Biochemist: What surface does this nanobody cover on its target, the H/ACA ribonucleoprotein complex subunit 2-like protein from Papilio?

Target: MGKVKQEPVEGNEQADTSVKGEPQNYDDKIEHCSVIAKPMAPKKLSKKIYKLIKKSSSHKNYIRNGLKIVQKQLRLGEKGIVVFAGDISPIEIMCHLPAVCEEKDVPYCYTPSRKDIGSAMGTMRGCIMVLIKEHEEYKDLYDEVKSEIKYLGHPL

Starting nanobody: QVQLVESGGGVVQPGRSLRLSCAASGFTFDDDYMGWYRQAPGKQRELVAYILSIDGTIRYADSVKGRFTISRDNSKNTMYLQMNSLKPEDTAVYYCARGPVDHPQDIYWGQGTQVTVSS

Structural biologist: A patch made mostly of helices and loops, mixing hydrophobic and charged side chains. The structures and binding outcomes are all computed, and none has been checked by experiment. Numbering runs sequentially along each chain, with no antibody scheme.

Biochemist: True or false: editing the binder's tyrosine 50 to methionine and isoleucine 54 to phenylalanine, both in CDR2, would outperform the start.

Structural biologist: True, by a wide predicted margin, so this becomes the baseline, the design we build on. The start has no reliable placement, whereas Met50 now rests against target Glu92 and Ile93, and Phe54 against target Leu67 and Lys68. Better nonpolar packing is plausible, though neither edit is isolated.

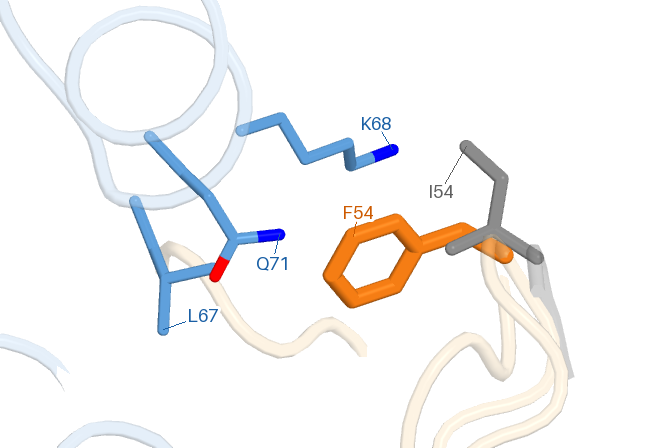
Isoleucine 54 to phenylalanine, old binder overlaid on the new pose, with the old side chain gray, the new orange, and target Leu67, Lys68 and Gln71 blue. Only one of the repeated predictions is pictured each time, with dashes for its possible hydrogen bonds; the text follows the consensus of the predictions, so the two can differ.

Biochemist: Would aspartate 106 to histidine, in CDR3, boost affinity?

Structural biologist: Yes, predicted affinity rises, and the edit is kept. Asp106 forms a salt bridge with target Arg125, which His106 only grazes, so the gain may come from the shifted pose. Binder Met50 reaches target Pro90, binder Pro104 replaces Val101 against target Ile93, and binder Asp31 takes over Asp32's salt bridge to target Lys68.

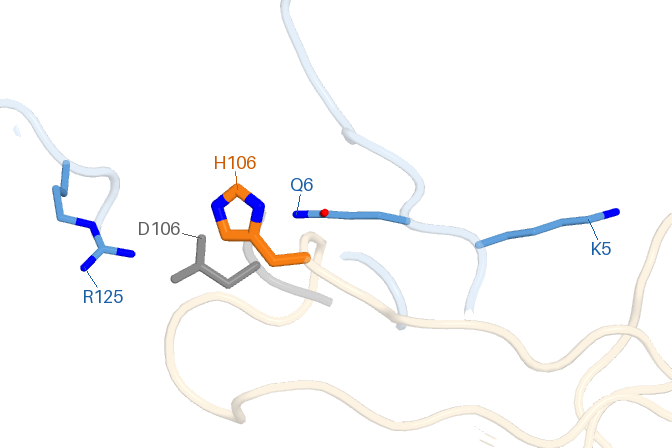
Aspartate 106 to histidine, with target Lys5, Gln6 and Arg125.

Biochemist: Following aspartate 102 to phenylalanine and isoleucine 107 to proline, how does the binder compare?

Structural biologist: It is predicted to bind far worse. Asp102 touches target Gly66 and hydrogen-bonds to the Leu67 backbone; Phe102, in a different pose, meets target Pro107, Lys146, Ile149 and Lys150. Binder position 107 has no stable contact either way. The lost bond or a proline-constrained CDR3 could be responsible.

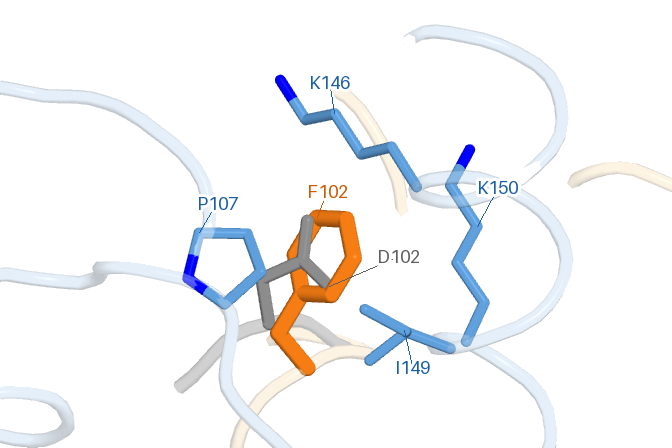
Aspartate 102 to phenylalanine, old binder overlaid on the new pose, with target Pro107, Lys146, Ile149 and Lys150.

Biochemist: Would tyrosine 33 to alanine, in CDR1, outperform the baseline?

Structural biologist: No, it is expected to underperform badly. Tyr33 lies against target Pro90 and Ile93, which a methyl group probably cannot cover, and the variant has no dependable pose.

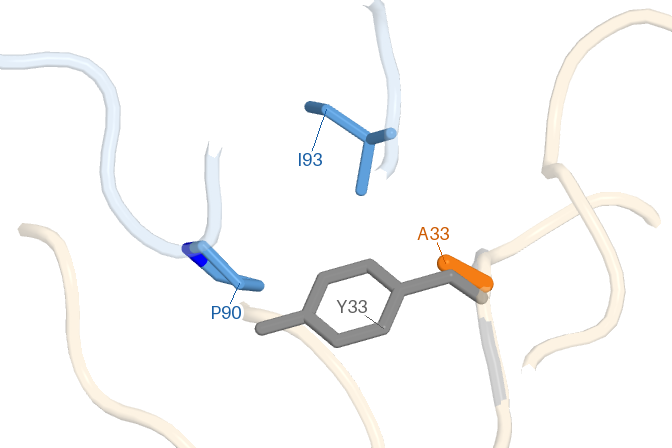
Tyrosine 33 to alanine, overlaid on the earlier pose, with target Pro90 and Ile93.

Biochemist: True or false: histidine 103 to tyrosine would raise affinity.

Structural biologist: False; predicted affinity stays about level, and His103 remains. Both rings lean on target Arg125. Only histidine hydrogen-bonds to it, suggesting that bond adds little.

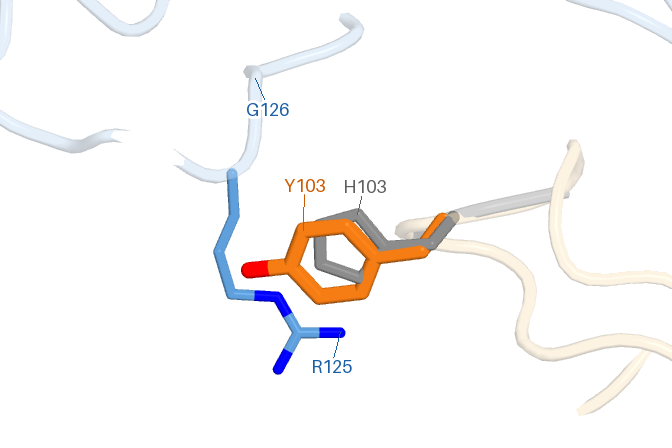
Histidine 103 to tyrosine, with target Arg125 and Gly126.

Biochemist: How does binding compare after phenylalanine 54 to isoleucine and glutamine 105 to glycine?

Structural biologist: It is computed to be far worse, with no trustworthy pose. In the baseline, Phe54 covers target Leu67 and Lys68, while Gln105 touches target Arg114 and makes a backbone-to-backbone hydrogen bond with Ser89. Losing the ring or loosening CDR3 could each hurt.

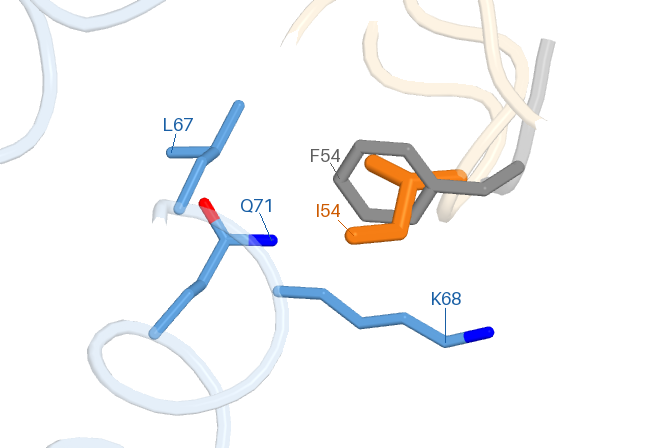
Phenylalanine 54 to isoleucine, with target Leu67, Lys68 and Gln71.

Biochemist: Would aspartate 55 to serine with arginine 59 to lysine beat the baseline?

Structural biologist: No, the prediction falls far below it. Asp55 hydrogen-bonds to target Gln71 and pairs with Arg75, whereas neutral Ser55 just brushes Gln71. Arg59 contacts target Glu92 and Cys95; Lys59 hardly reaches Cys95. The pose also shifts, drawing binder Met50 off target Pro90 and Ile93, so the lost charge pair is only one likely cause.

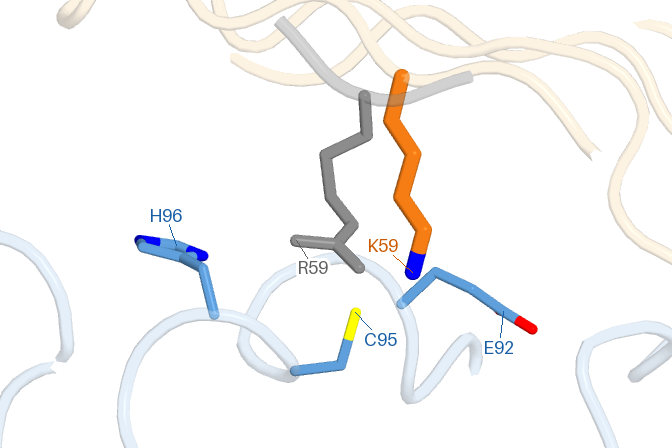
Arginine 59 to lysine, with target Glu92, Cys95 and His96.

Biochemist: Would tyrosine 33 to arginine and phenylalanine 54 to serine boost affinity?

Structural biologist: No, modelled affinity drops sharply, and no convincing pose emerges. The rings covering target Pro90, Ile93, Leu67 and Lys68 give way to polar side chains, presumably poor partners for those hydrocarbon surfaces.

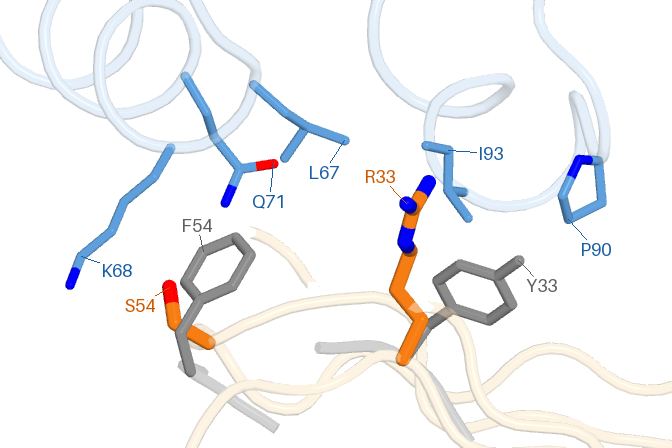
Tyrosine 33 to arginine and phenylalanine 54 to serine, overlaid on the earlier pose, with target Leu67, Lys68, Pro90 and Ile93.

Biochemist: How does the binder fare with isoleucine 107 to leucine?

Structural biologist: It is predicted to bind worse. Neither residue holds a target contact, so the effect looks indirect. The pose shifts, and among several exchanged contacts, binder Gln105 loses its backbone bond to target Ser89.

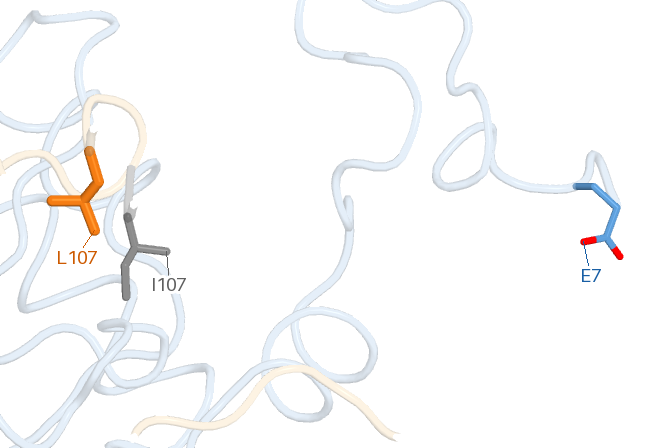
Isoleucine 107 to leucine, with target Glu7.

Biochemist: True or false: tyrosine 33 to isoleucine with methionine 50 to valine would outperform the baseline.

Structural biologist: False, it trails far behind in the predictions and cannot be placed reliably. Tyr33 and Met50 share target Pro90 and Ile93, with Met50 also on Glu92. The replacements are hydrophobic but shorter and branched, so reach and shape probably matter.

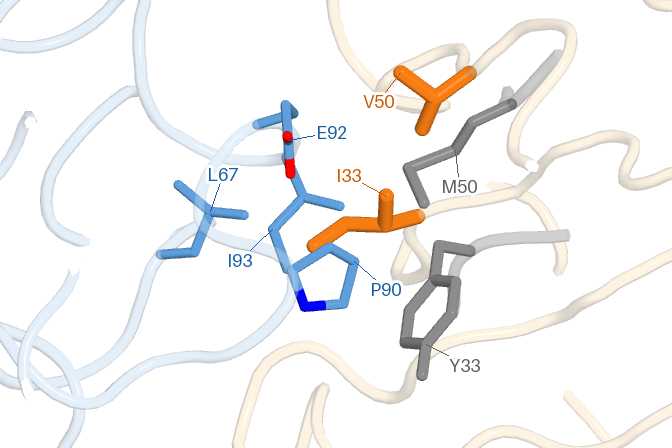
Methionine 50 to valine and tyrosine 33 to isoleucine, with target Leu67, Pro90, Glu92 and Ile93.

Biochemist: Would tyrosine 33 to phenylalanine with glutamine 105 to tyrosine increase affinity?

Structural biologist: Yes, predicted affinity goes up, and this step sets the new baseline. Phe33 still covers target Pro90 and Ile93. Tyr105 retains contact with target Arg114 and a hydrogen bond to the Ser89 backbone, and adds Ile88, Ile93 and Ile128. That hydrophobic contact may explain the gain, though the edits come together. As the pose shifts, binder Tyr37 meets target Pro90, binder Met50 leaves target Pro90 and Ile93, and binder Asp32 regains target Lys68.

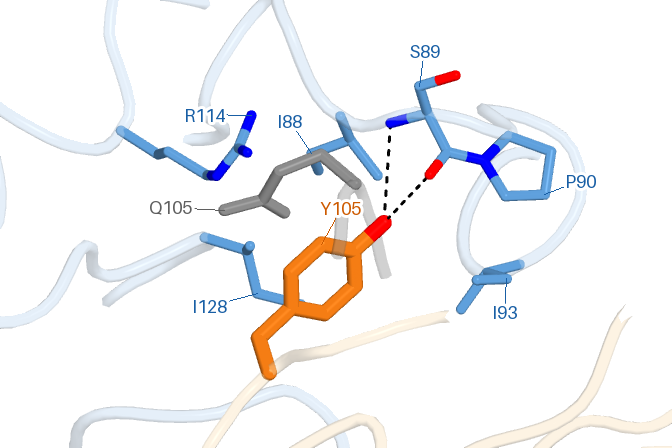
Glutamine 105 to tyrosine, old binder overlaid on the new pose, with target Ile88, Ser89, Ile93, Arg114 and Ile128.

Biochemist: On this baseline, how does isoleucine 107 to leucine compare?

Structural biologist: Computed binding is far worse. Ile107 now sits against target Pro90, while Leu107 only skims Ser89 and Pro90. The different branching may unsettle the fit: in the shifted pose, binder Tyr37 loses target Glu92, and binder Asp55 its salt bridge to target Arg75.

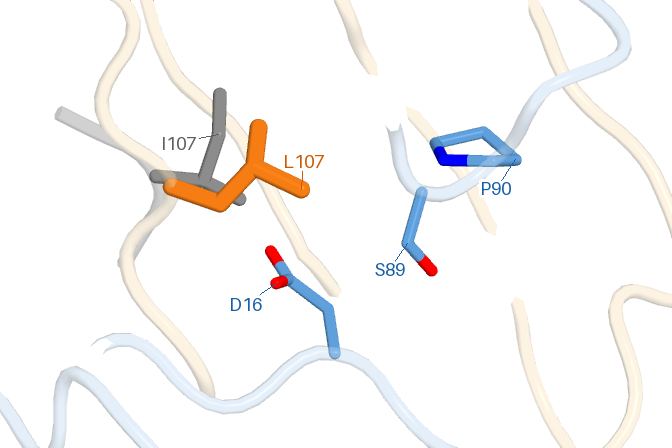
Isoleucine 107 to leucine, old binder overlaid on the new pose, with target Asp16, Ser89 and Pro90.

Biochemist: Would valine 101 to serine with histidine 103 to asparagine come out ahead?

Structural biologist: No, it is predicted to fall far behind, with its placement uncertain. Val101 contacts target Ile93, while His103 scarcely meets target Asn65. Losing valine's nonpolar contact seems the likelier cause, but this step cannot separate them.

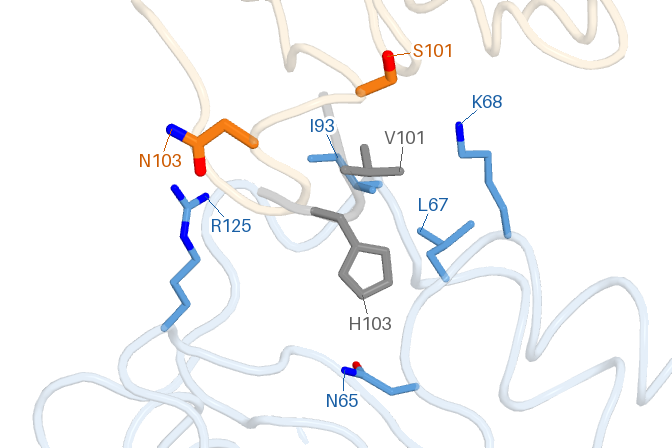
Valine 101 to serine and histidine 103 to asparagine, overlaid on the earlier pose, with target Asn65, Ile93 and Arg125.

Biochemist: True or false: leucine 52 to phenylalanine and aspartate 55 to lysine would boost affinity.

Structural biologist: False; expected affinity falls steeply, without a credible pose. Leu52 lightly touches target Ile93 and His96, where a ring might crowd. Asp55 engages target Gln71 and Arg75, and lysine would probably repel that arginine.

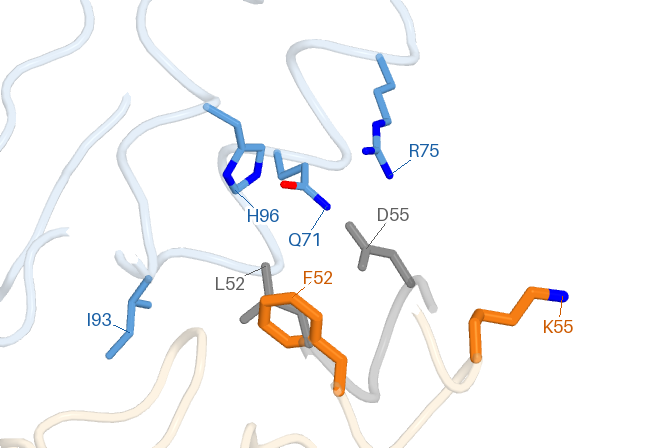
Leucine 52 to phenylalanine and aspartate 55 to lysine, overlaid on the earlier pose, with target Gln71, Arg75, Ile93 and His96.

Biochemist: Following isoleucine 107 to phenylalanine, how does binding compare?

Structural biologist: It is modelled as far worse. Isoleucine's contact with target Pro90 disappears, and the ring, perhaps too bulky, merely grazes target Asn12. In the shifted pose, binder Arg59 gains target Cys95 and His96, but binder Tyr37 and Asp102 lose hydrogen bonds to target Glu92 and Lys68, respectively.

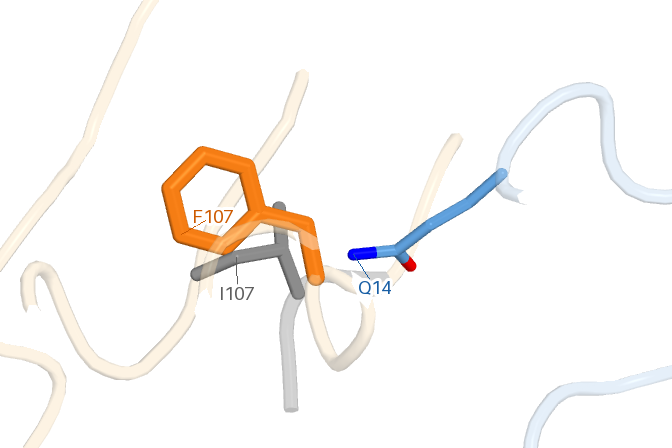
Isoleucine 107 to phenylalanine, old binder overlaid on the new pose, with target Gln14.

Biochemist: Would phenylalanine 33 to asparagine outperform the baseline?

Structural biologist: No, it is predicted to do far worse, with no reliable pose. A small polar amide seems unable to replace the ring on target Pro90 and Ile93.

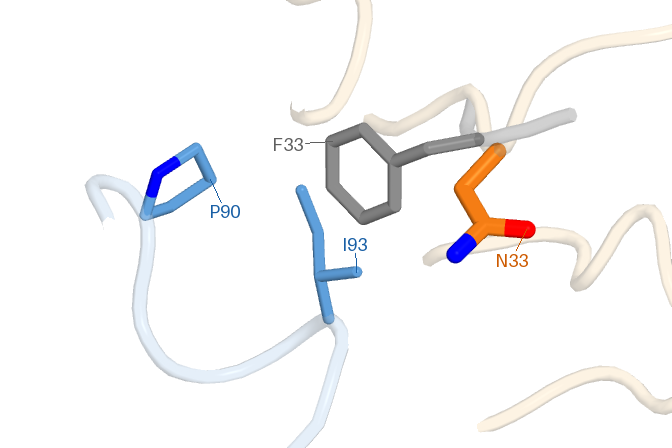
Phenylalanine 33 to asparagine, overlaid on the earlier pose, with target Pro90 and Ile93.

Biochemist: Would arginine 59 to proline raise affinity?

Structural biologist: No, computed affinity drops greatly. Arg59 only brushes target Glu92 and Cys95, and Pro59 makes no lasting contact. So small a loss doesn't explain the result; proline may distort the binder's backbone, and the pose does shift.

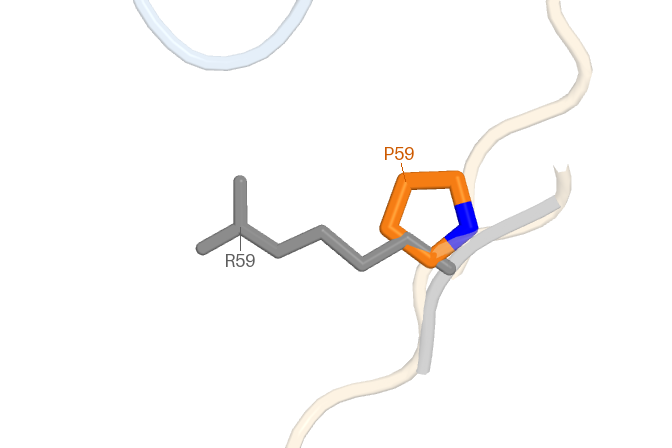
Arginine 59 to proline, old binder overlaid on the new pose, with no target residue near enough to draw.

Biochemist: Which design ranks highest overall?

Structural biologist: The one carrying Phe33, Met50, Phe54, Tyr105 and His106. It is predicted to bind far better than the start, with moderate confidence in its interface.

Its sequence: QVQLVESGGGVVQPGRSLRLSCAASGFTFDDDFMGWYRQAPGKQRELVAMILSFDGTIRYADSVKGRFTISRDNSKNTMYLQMNSLKPEDTAVYYCARGPVDHPYHIYWGQGTQVTVSS

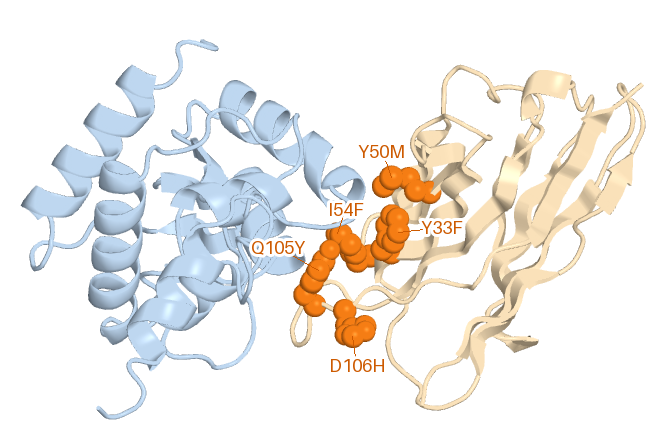
The whole final complex, target pale blue and binder pale orange, with side chains that differ from the start as orange spheres.

Biochemist: So what does this target want from a binder?

Structural biologist: The predictions favor aromatic rings at three binder positions: 33 on target Pro90 and Ile93, 54 on target Leu67 and Lys68, and 105 among target Ile88, Ile93 and Ile128. Around them, binder Met50, Val101 and Ile107, with framework Tyr37, Leu47 and Trp109, cover the target's stretch from Pro90 to Ile93. They also favor aspartates at binder positions 32 and 55, facing target Lys68 and Arg75, and at 102, facing the backbone of target Leu67 and Lys68.

They disfavor small or nonaromatic residues at binder position 33, proline at 59, and leucine or phenylalanine at 107. Removing the acids at 55 and 102, or making 101 polar, also looks costly, though that evidence comes only from paired edits.